# Reading a nanobody interface on an S24 family peptidase

The surface this nanobody covers is a patch of strands, loops and a little helix on an S24 family peptidase from Intrasporangiaceae. It mixes acidic side chains with prolines and aromatic rings.

Target sequence: MIVPALVRVRGRSMLPTYREGDVLLVLRGLAPRPGRAHVVDLPPDAHGRPRPLAVKRVTGPDPDDPTRWWLDTDNPGEGVTSFDVGSVPRSAVRAVVLGLVRRPLG

Starting nanobody: QVQLVESGGGLVQPGRSLRLSCAASGYDIKFASAAWYRQAPGKQRELVASITSVGSTDYADSVKGRFTISRDNGKNTVYLQMNSLKPEDTAVYYCNVGPPNYWGQGTQVTVSS

Here is the predicted structure of the unmutated complex.
Amino acid sequence: MIVPALVRVRGRSMLPTYREGDVLLVLRGLAPRPGRAHVVDLPPDAHGRPRPLAVKRVTGPDPDDPTRWWLDTDNPGEGVTSFDVGSVPRSAVRAVVLGLVRRPLG
Amino acid sequence: QVQLVESGGGLVQPGRSLRLSCAASGYDIKFASAAWYRQAPGKQRELVASITSVGSTDYADSVKGRFTISRDNGKNTVYLQMNSLKPEDTAVYYCNVGPPNYWGQGTQVTVSS
Repeated sequence: MIVPALVRVRGRSMLPTYREGDVLLVLRGLAPRPGRAHVVDLPPDAHGRPRPLAVKRVTGPDPDDPTRWWLDTDNPGEGVTSFDVGSVPRSAVRAVVLGLVRRPLG
Repeated sequence: QVQLVESGGGLVQPGRSLRLSCAASGYDIKFASAAWYRQAPGKQRELVASITSVGSTDYADSVKGRFTISRDNGKNTVYLQMNSLKPEDTAVYYCNVGPPNYWGQGTQVTVSS
């Protein structure tokens, strides 16, 4: 039901909150929590290629379709947001981030 | 209904300051990103400043050190403090909040002797 996991951050989209290589504790099976970072499944890119799971901030439900959720990043101008892909279904919001477990030196 | 209302624009002399405000209604900006864009006649709309929900900011090179974006979530309002204004800052300034992508109607800033 509620399942903890560890995930590793890739990329720069969640700076300054999370850095490349950060290990985060996440919980699967919870409803989206607006204002928190989440592990999310993004739609395919413009060439139809699947995107890897990503860490994004859920800003809230889509006001035009409250079954869907809006995504943003913490680093201005970096990474895929709902400006790029629109809102995502609930099933795409895979886990809520609880916090940082380990940050690589350097 | 989501509405963004910009205010604070006007005609000012070079070197003076203006403070733009963008009041949001129908949408809580607490978890959203916000930005100011501007568009001068014959030019494309350009990003001036942005601020994320965690307070991270970014600025166009042409305004760094002169402009400051800020937010007051309690007032549901985004600000742009514009100091040391130059004639090249003349444009219509637009507030942008999201996701989703909401826009205000714009406020004119004119910097002229």

All structures and binding outcomes here are computed, with no affinity measurements behind them. Numbering is sequential along each chain and follows no antibody scheme.

At the start, the binder's CDR1 lays F31 against target P34, G35 and T59, while its S33 hydrogen-bonds to target D72. CDR2 covers the target loop bearing D74 and P76, and CDR3 meets target W70, D72, S82 and F83. Every replacement is in the binder, and each mutant is built from and compared with the reference, the best design so far.

## S53D

Is S53D positive, negative or neutral for affinity? Strongly negative, the prediction says. S53 in CDR2 only grazes target R57, and the mutant has no reliable pose. Aspartate could pair with that arginine, but repulsion from nearby target D74 may matter more.

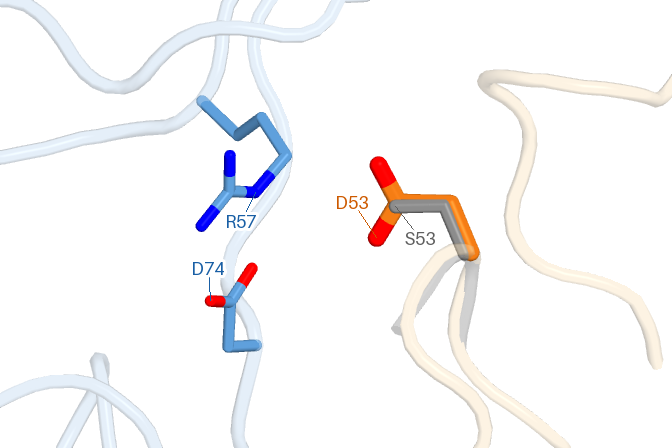
S53D overlaid on the earlier pose near target R57 and D74, with the old side chain gray, the new one orange and target residues blue. In every panel, a dashed line is a polar contact in that particular model; some don't hold up in repeat predictions, and the text doesn't count them.

## F31L/G98E

Which way does binding move with F31L/G98E? Downward, by prediction. The binder shifts pose, and L31 keeps none of the phenylalanine's steady contacts. In CDR3, G98 only brushes target D72 and F83, whereas E98 touches target T17, hydrogen-bonds to Y18 and forms a salt bridge with R57. These gains apparently fail to repay leaving the original pose.

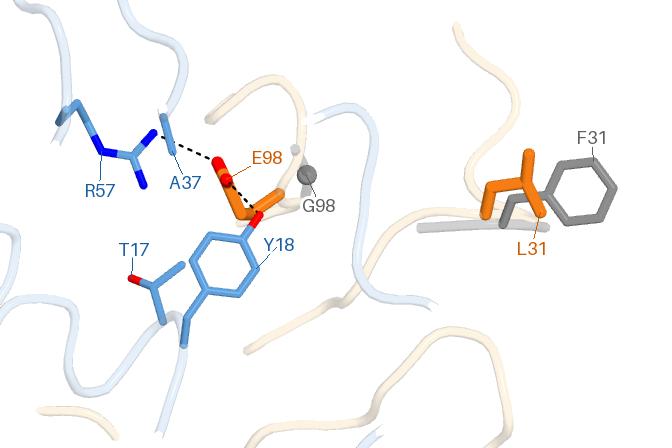
F31L/G98E with target T17, Y18, A37 and R57, the old binder overlaid on the new pose.

## D28S/D58A

How does D28S/D58A compare with the reference? It is predicted to bind better and becomes the reference. Position 28 in CDR1 has no steady contact either way, and position 58 in CDR2 rests on target P76 before and after. Shedding two negative charges may suit this acidic patch, and alanine is a natural neighbour for proline, but neither replacement is tested alone.

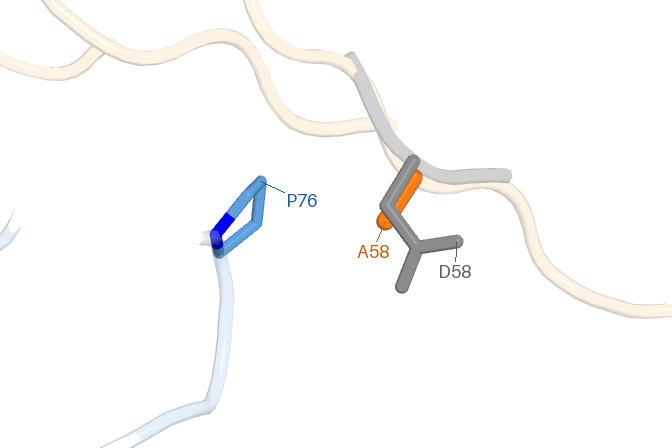
D58A beside target P76.

## V54A/T57N

Is V54A/T57N good or bad news? Very bad news for predicted binding, and no dependable pose emerges. In the reference's CDR2, V54 leans on target D74 and T57 skims target P76. Trimming valine may remove useful packing, though the asparagine could also be responsible.

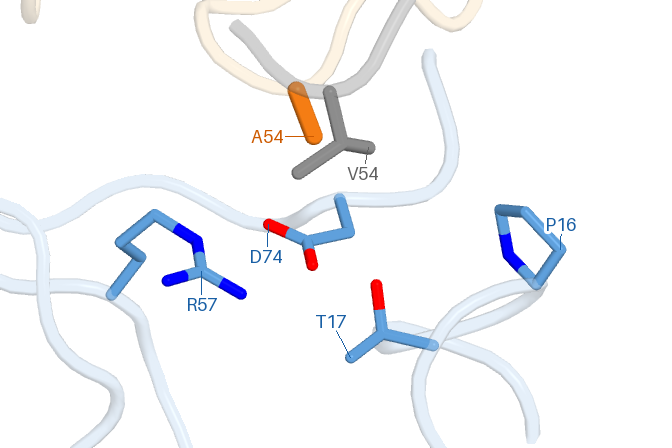
V54A with target P16, T17, R57 and D74.

## P99Q

Does the P99Q mutant bind more tightly than the reference? Yes, in the model, and it is carried forward. P99 in CDR3 lies against target W70, D72, S82 and F83; glutamine keeps W70 and reaches target P63 instead of the others.

Binder V2 also meets P63, and the backbones of binder G98 and S33 gain hydrogen bonds to target W70 and D72, respectively. Binder S56 loses a hydrogen bond to the target's D74 backbone, and binder N101 leaves target F83. Removing proline's constraint plausibly lets CDR3 settle more favorably.

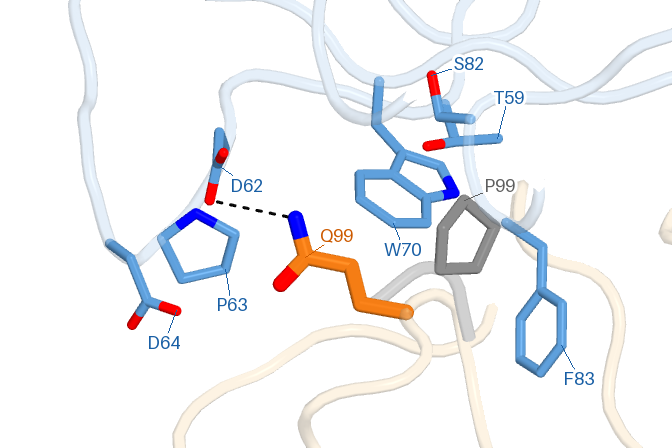
P99Q among target T59, D62, P63, D64, W70, S82 and F83.

## A34L/Q99L

How does A34L/Q99L rate for affinity? Strongly positive in the prediction, making it the new reference. L99 touches the same target P63 and W70 as glutamine, and its nonpolar side chain probably suits those rings better. Position 34 in CDR1 has no steady target contact before or after, but could help from within the nanobody. The credit cannot be divided.

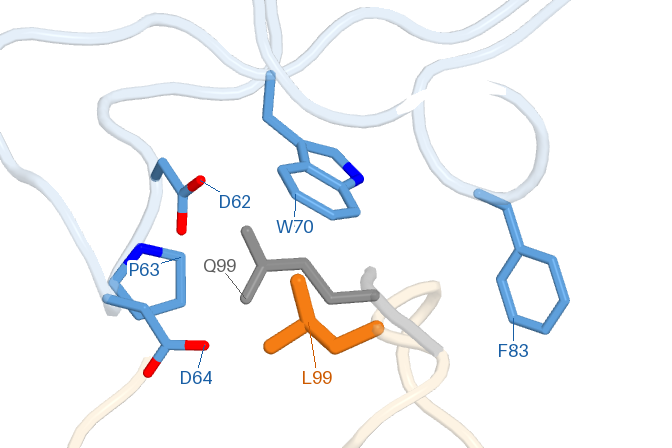
Q99L with target D62, P63, D64, W70 and F83.

## V54D/T57D

In which direction does V54D/T57D take binding? Predicted binding drops steeply, with no trustworthy pose. Two carboxylates replace the valine against target D74 and the threonine near target P76. Charge repulsion is plausible, although the uncharged replacements at these positions also fare badly, so losing the original side chains may be enough.

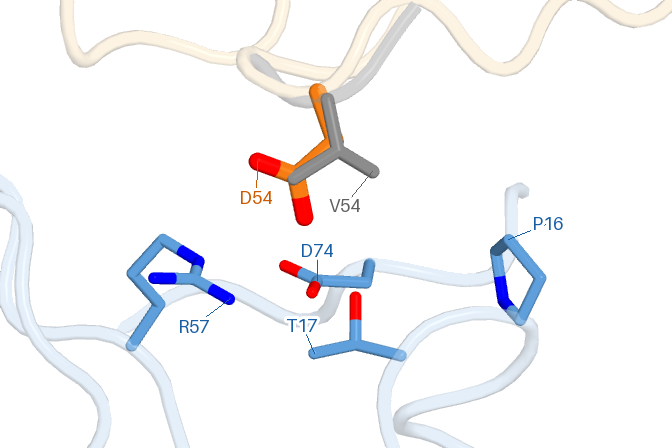
V54D overlaid on the earlier pose near target P16, T17, R57 and D74.

## S50D/L99V

Where does S50D/L99V stand against the reference? Its computed binding is far worse, and its placement is uncertain. Aspartate brings charge to a CDR2 position that just brushes target P76. Valine may be too short to span target P63 and W70 as leucine does. Either could explain the loss.

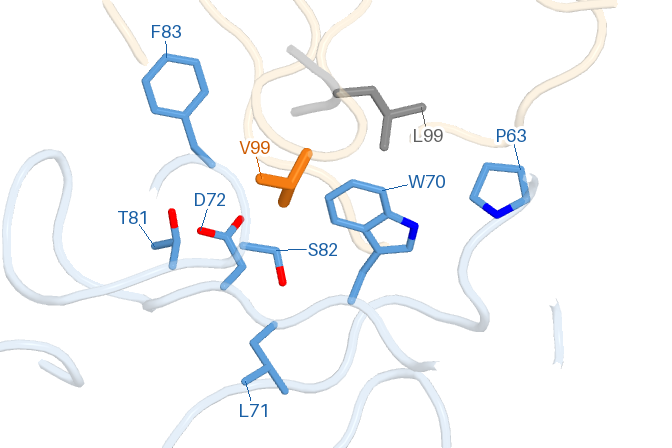
L99V with target P63, W70, L71, D72, T81, S82 and F83.

## S50V

Is S50V welcome news or unwelcome? Neither: predicted binding is about the same, and the reference stays. Valine turns serine's glancing touch on target P76 into real packing, while binder V2 loses target P63. The two changes may cancel, or both may matter little.

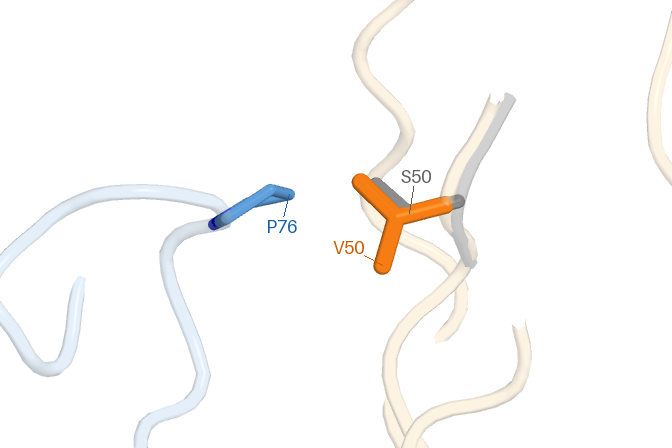
S50V beside target P76.

## N96F/L99D

Does N96F/L99D tighten binding? No, it is expected to bind far less tightly, and no convincing pose is found. N96 in CDR3 lies at the edge of target F83, where there may be no room for another ring. Aspartate at 99 trades leucine's nonpolar contact with target P63 and W70 for a charge. Their separate effects are unknown.

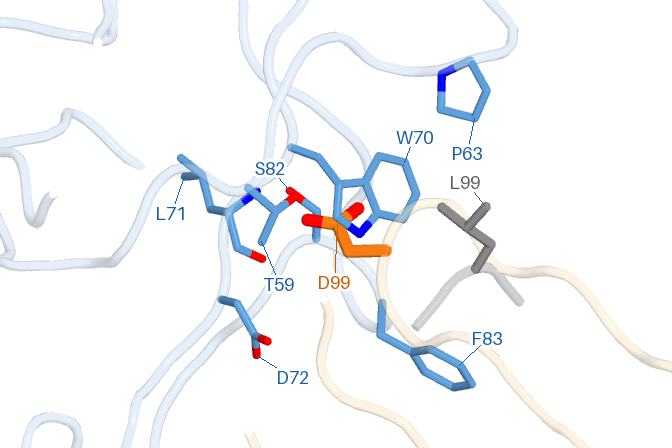
L99D overlaid on the earlier pose near target T59, P63, W70, L71, D72, S82 and F83.

## L99N

Is L99N a plus, a minus or neutral? A large minus for predicted affinity. Asparagine keeps target W70 but loses P63, and binder G98 loses its backbone hydrogen bond to W70. Binder Y102 moves from target D64 to P63. Since the longer, equally polar glutamine does reach P63, the trouble probably involves fit as well as polarity.

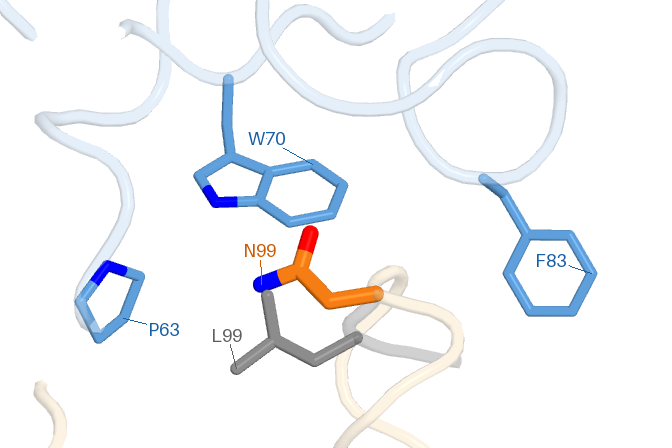
L99N with target P63, W70 and F83.

## A32Y/V54Y

Does binding rise, fall or hold with A32Y/V54Y? It falls sharply in the calculation, leaving no credible pose. A32 in CDR1 makes only faint contact with target T59 and D72, and V54 sits against target D74. Tyrosine is much larger than either, so crowding at one or both sites is a reasonable guess.

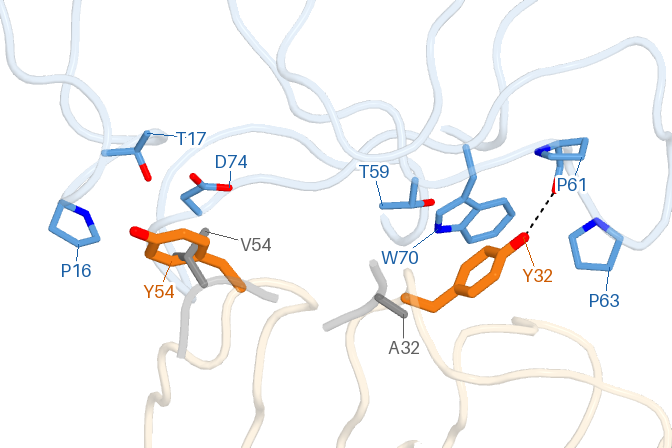
A32Y/V54Y with target P16, T17, T59, P61, P63, W70 and D74.

## L99F

How does L99F measure up to the reference? It is predicted to bind far worse. Phenylalanine leaves target P63 and lies against W70, D72 and S82, much as the original proline does. The backbone hydrogen bonds from binder S33 and G98 disappear, as does binder V2's contact with P63.

Binder P100 picks up P63 and binder S56 regains its bond to the target's D74 backbone, apparently without compensating. Being hydrophobic seems insufficient at 99 unless the shape fits too.

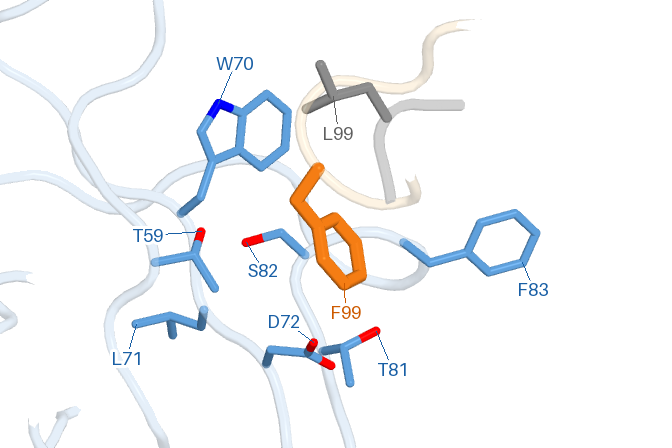
L99F with target T59, W70, L71, D72, T81, S82 and F83.

## F31S/S56R

What kind of news is F31S/S56R? Very poor news for modelled binding, with no settled pose. Serine removes the ring covering target P34, G35 and T59, while arginine puts a long, charged chain where S56 rests on target P76. Both mutants lacking F31 lose ground, which suggests the ring matters, but each carries a second replacement.

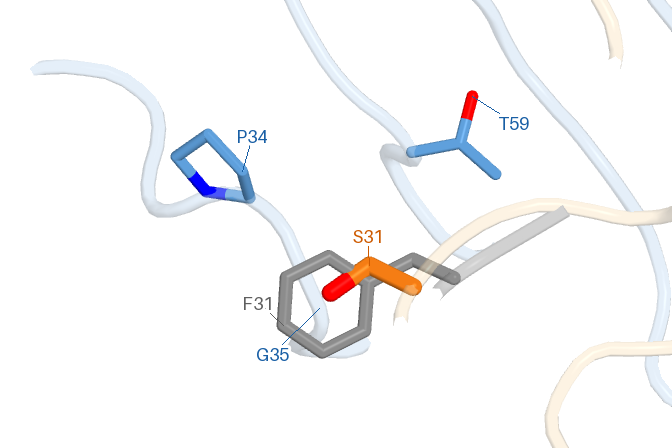
F31S with target P34, G35 and T59.

## A32Y/A58N

Is A32Y/A58N a tighter binder than the reference? No, it is predicted to be far weaker. Y32 goes beyond alanine's faint contacts, hydrogen-bonding to target T59 and packing against T59 and W70. N58 stays on target P76, as alanine does, and binder V2 loses target P63. These contacts do not explain so large a drop.

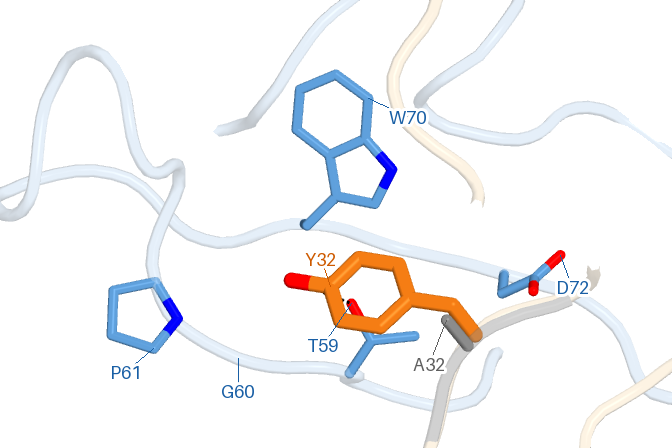
A32Y with target T59, G60, P61, W70 and D72.

## A32N/T52Y

What is the verdict on A32N/T52Y for affinity? Strongly negative, as computed. N32 makes firmer contact with target T59 than alanine does. In CDR2, T52 packs against target D74 and P76 and hydrogen-bonds to the D74 backbone; tyrosine spreads across target T73 to P76 but loses that bond. The lost bond may be the cost, though every mutant enlarging A32 also fares badly.

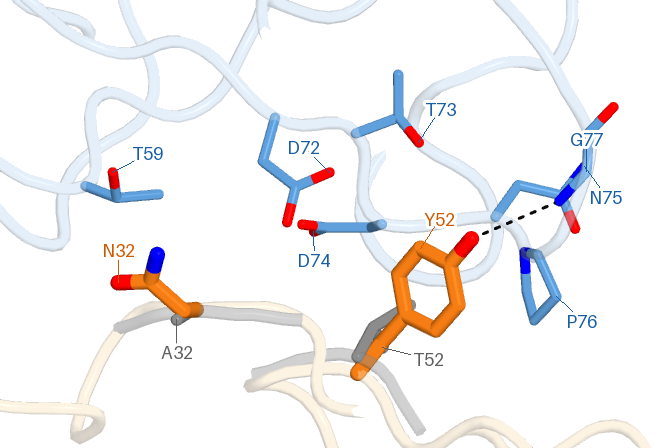
A32N/T52Y with target T59, D72, T73, D74, N75, P76 and G77.

## The overall best design

The best design carries D28S/A34L/D58A/P99L. It has a confidently modelled interface and is predicted to bind far better than the starting nanobody.

Final sequence: QVQLVESGGGLVQPGRSLRLSCAASGYSIKFASLAWYRQAPGKQRELVASITSVGSTAYADSVKGRFTISRDNGKNTVYLQMNSLKPEDTAVYYCNVGLPNYWGQGTQVTVSS

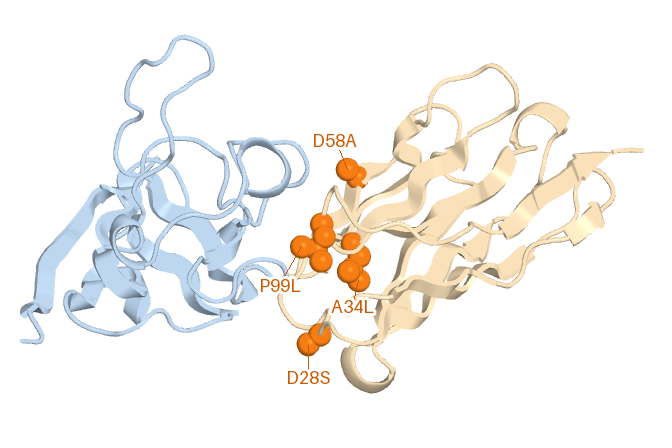
The final complex, target pale blue and binder pale orange, with side chains that differ from the start as orange spheres.

## What this target wants

The predictions favor leucine at binder position 99, spanning target P63 and W70, with the G98 backbone hydrogen-bonded to W70. Around it, binder P100 covers target W70 and F83, V2 and Y27 meet target P63, and Y102 hydrogen-bonds to target D64.

In CDR1, they favor the aromatic F31 over target P34, G35 and T59, with S33 bonded to target D72. In CDR2, they favor compact, uncharged side chains: T52 bonded to the target's D74 backbone, V54 against D74, and S56 and A58 on target P76. Binder S28 and L34 are worth keeping, though their individual contributions are unknown.

The predictions disfavor aspartate at binder position 53 and asparagine or phenylalanine at 99. Less directly, from paired replacements, they warn against other added acids, extra bulk at 32 or 52, and replacing F31 or V54. Additional contacts alone do not ensure better predicted binding, particularly when existing hydrogen bonds are lost.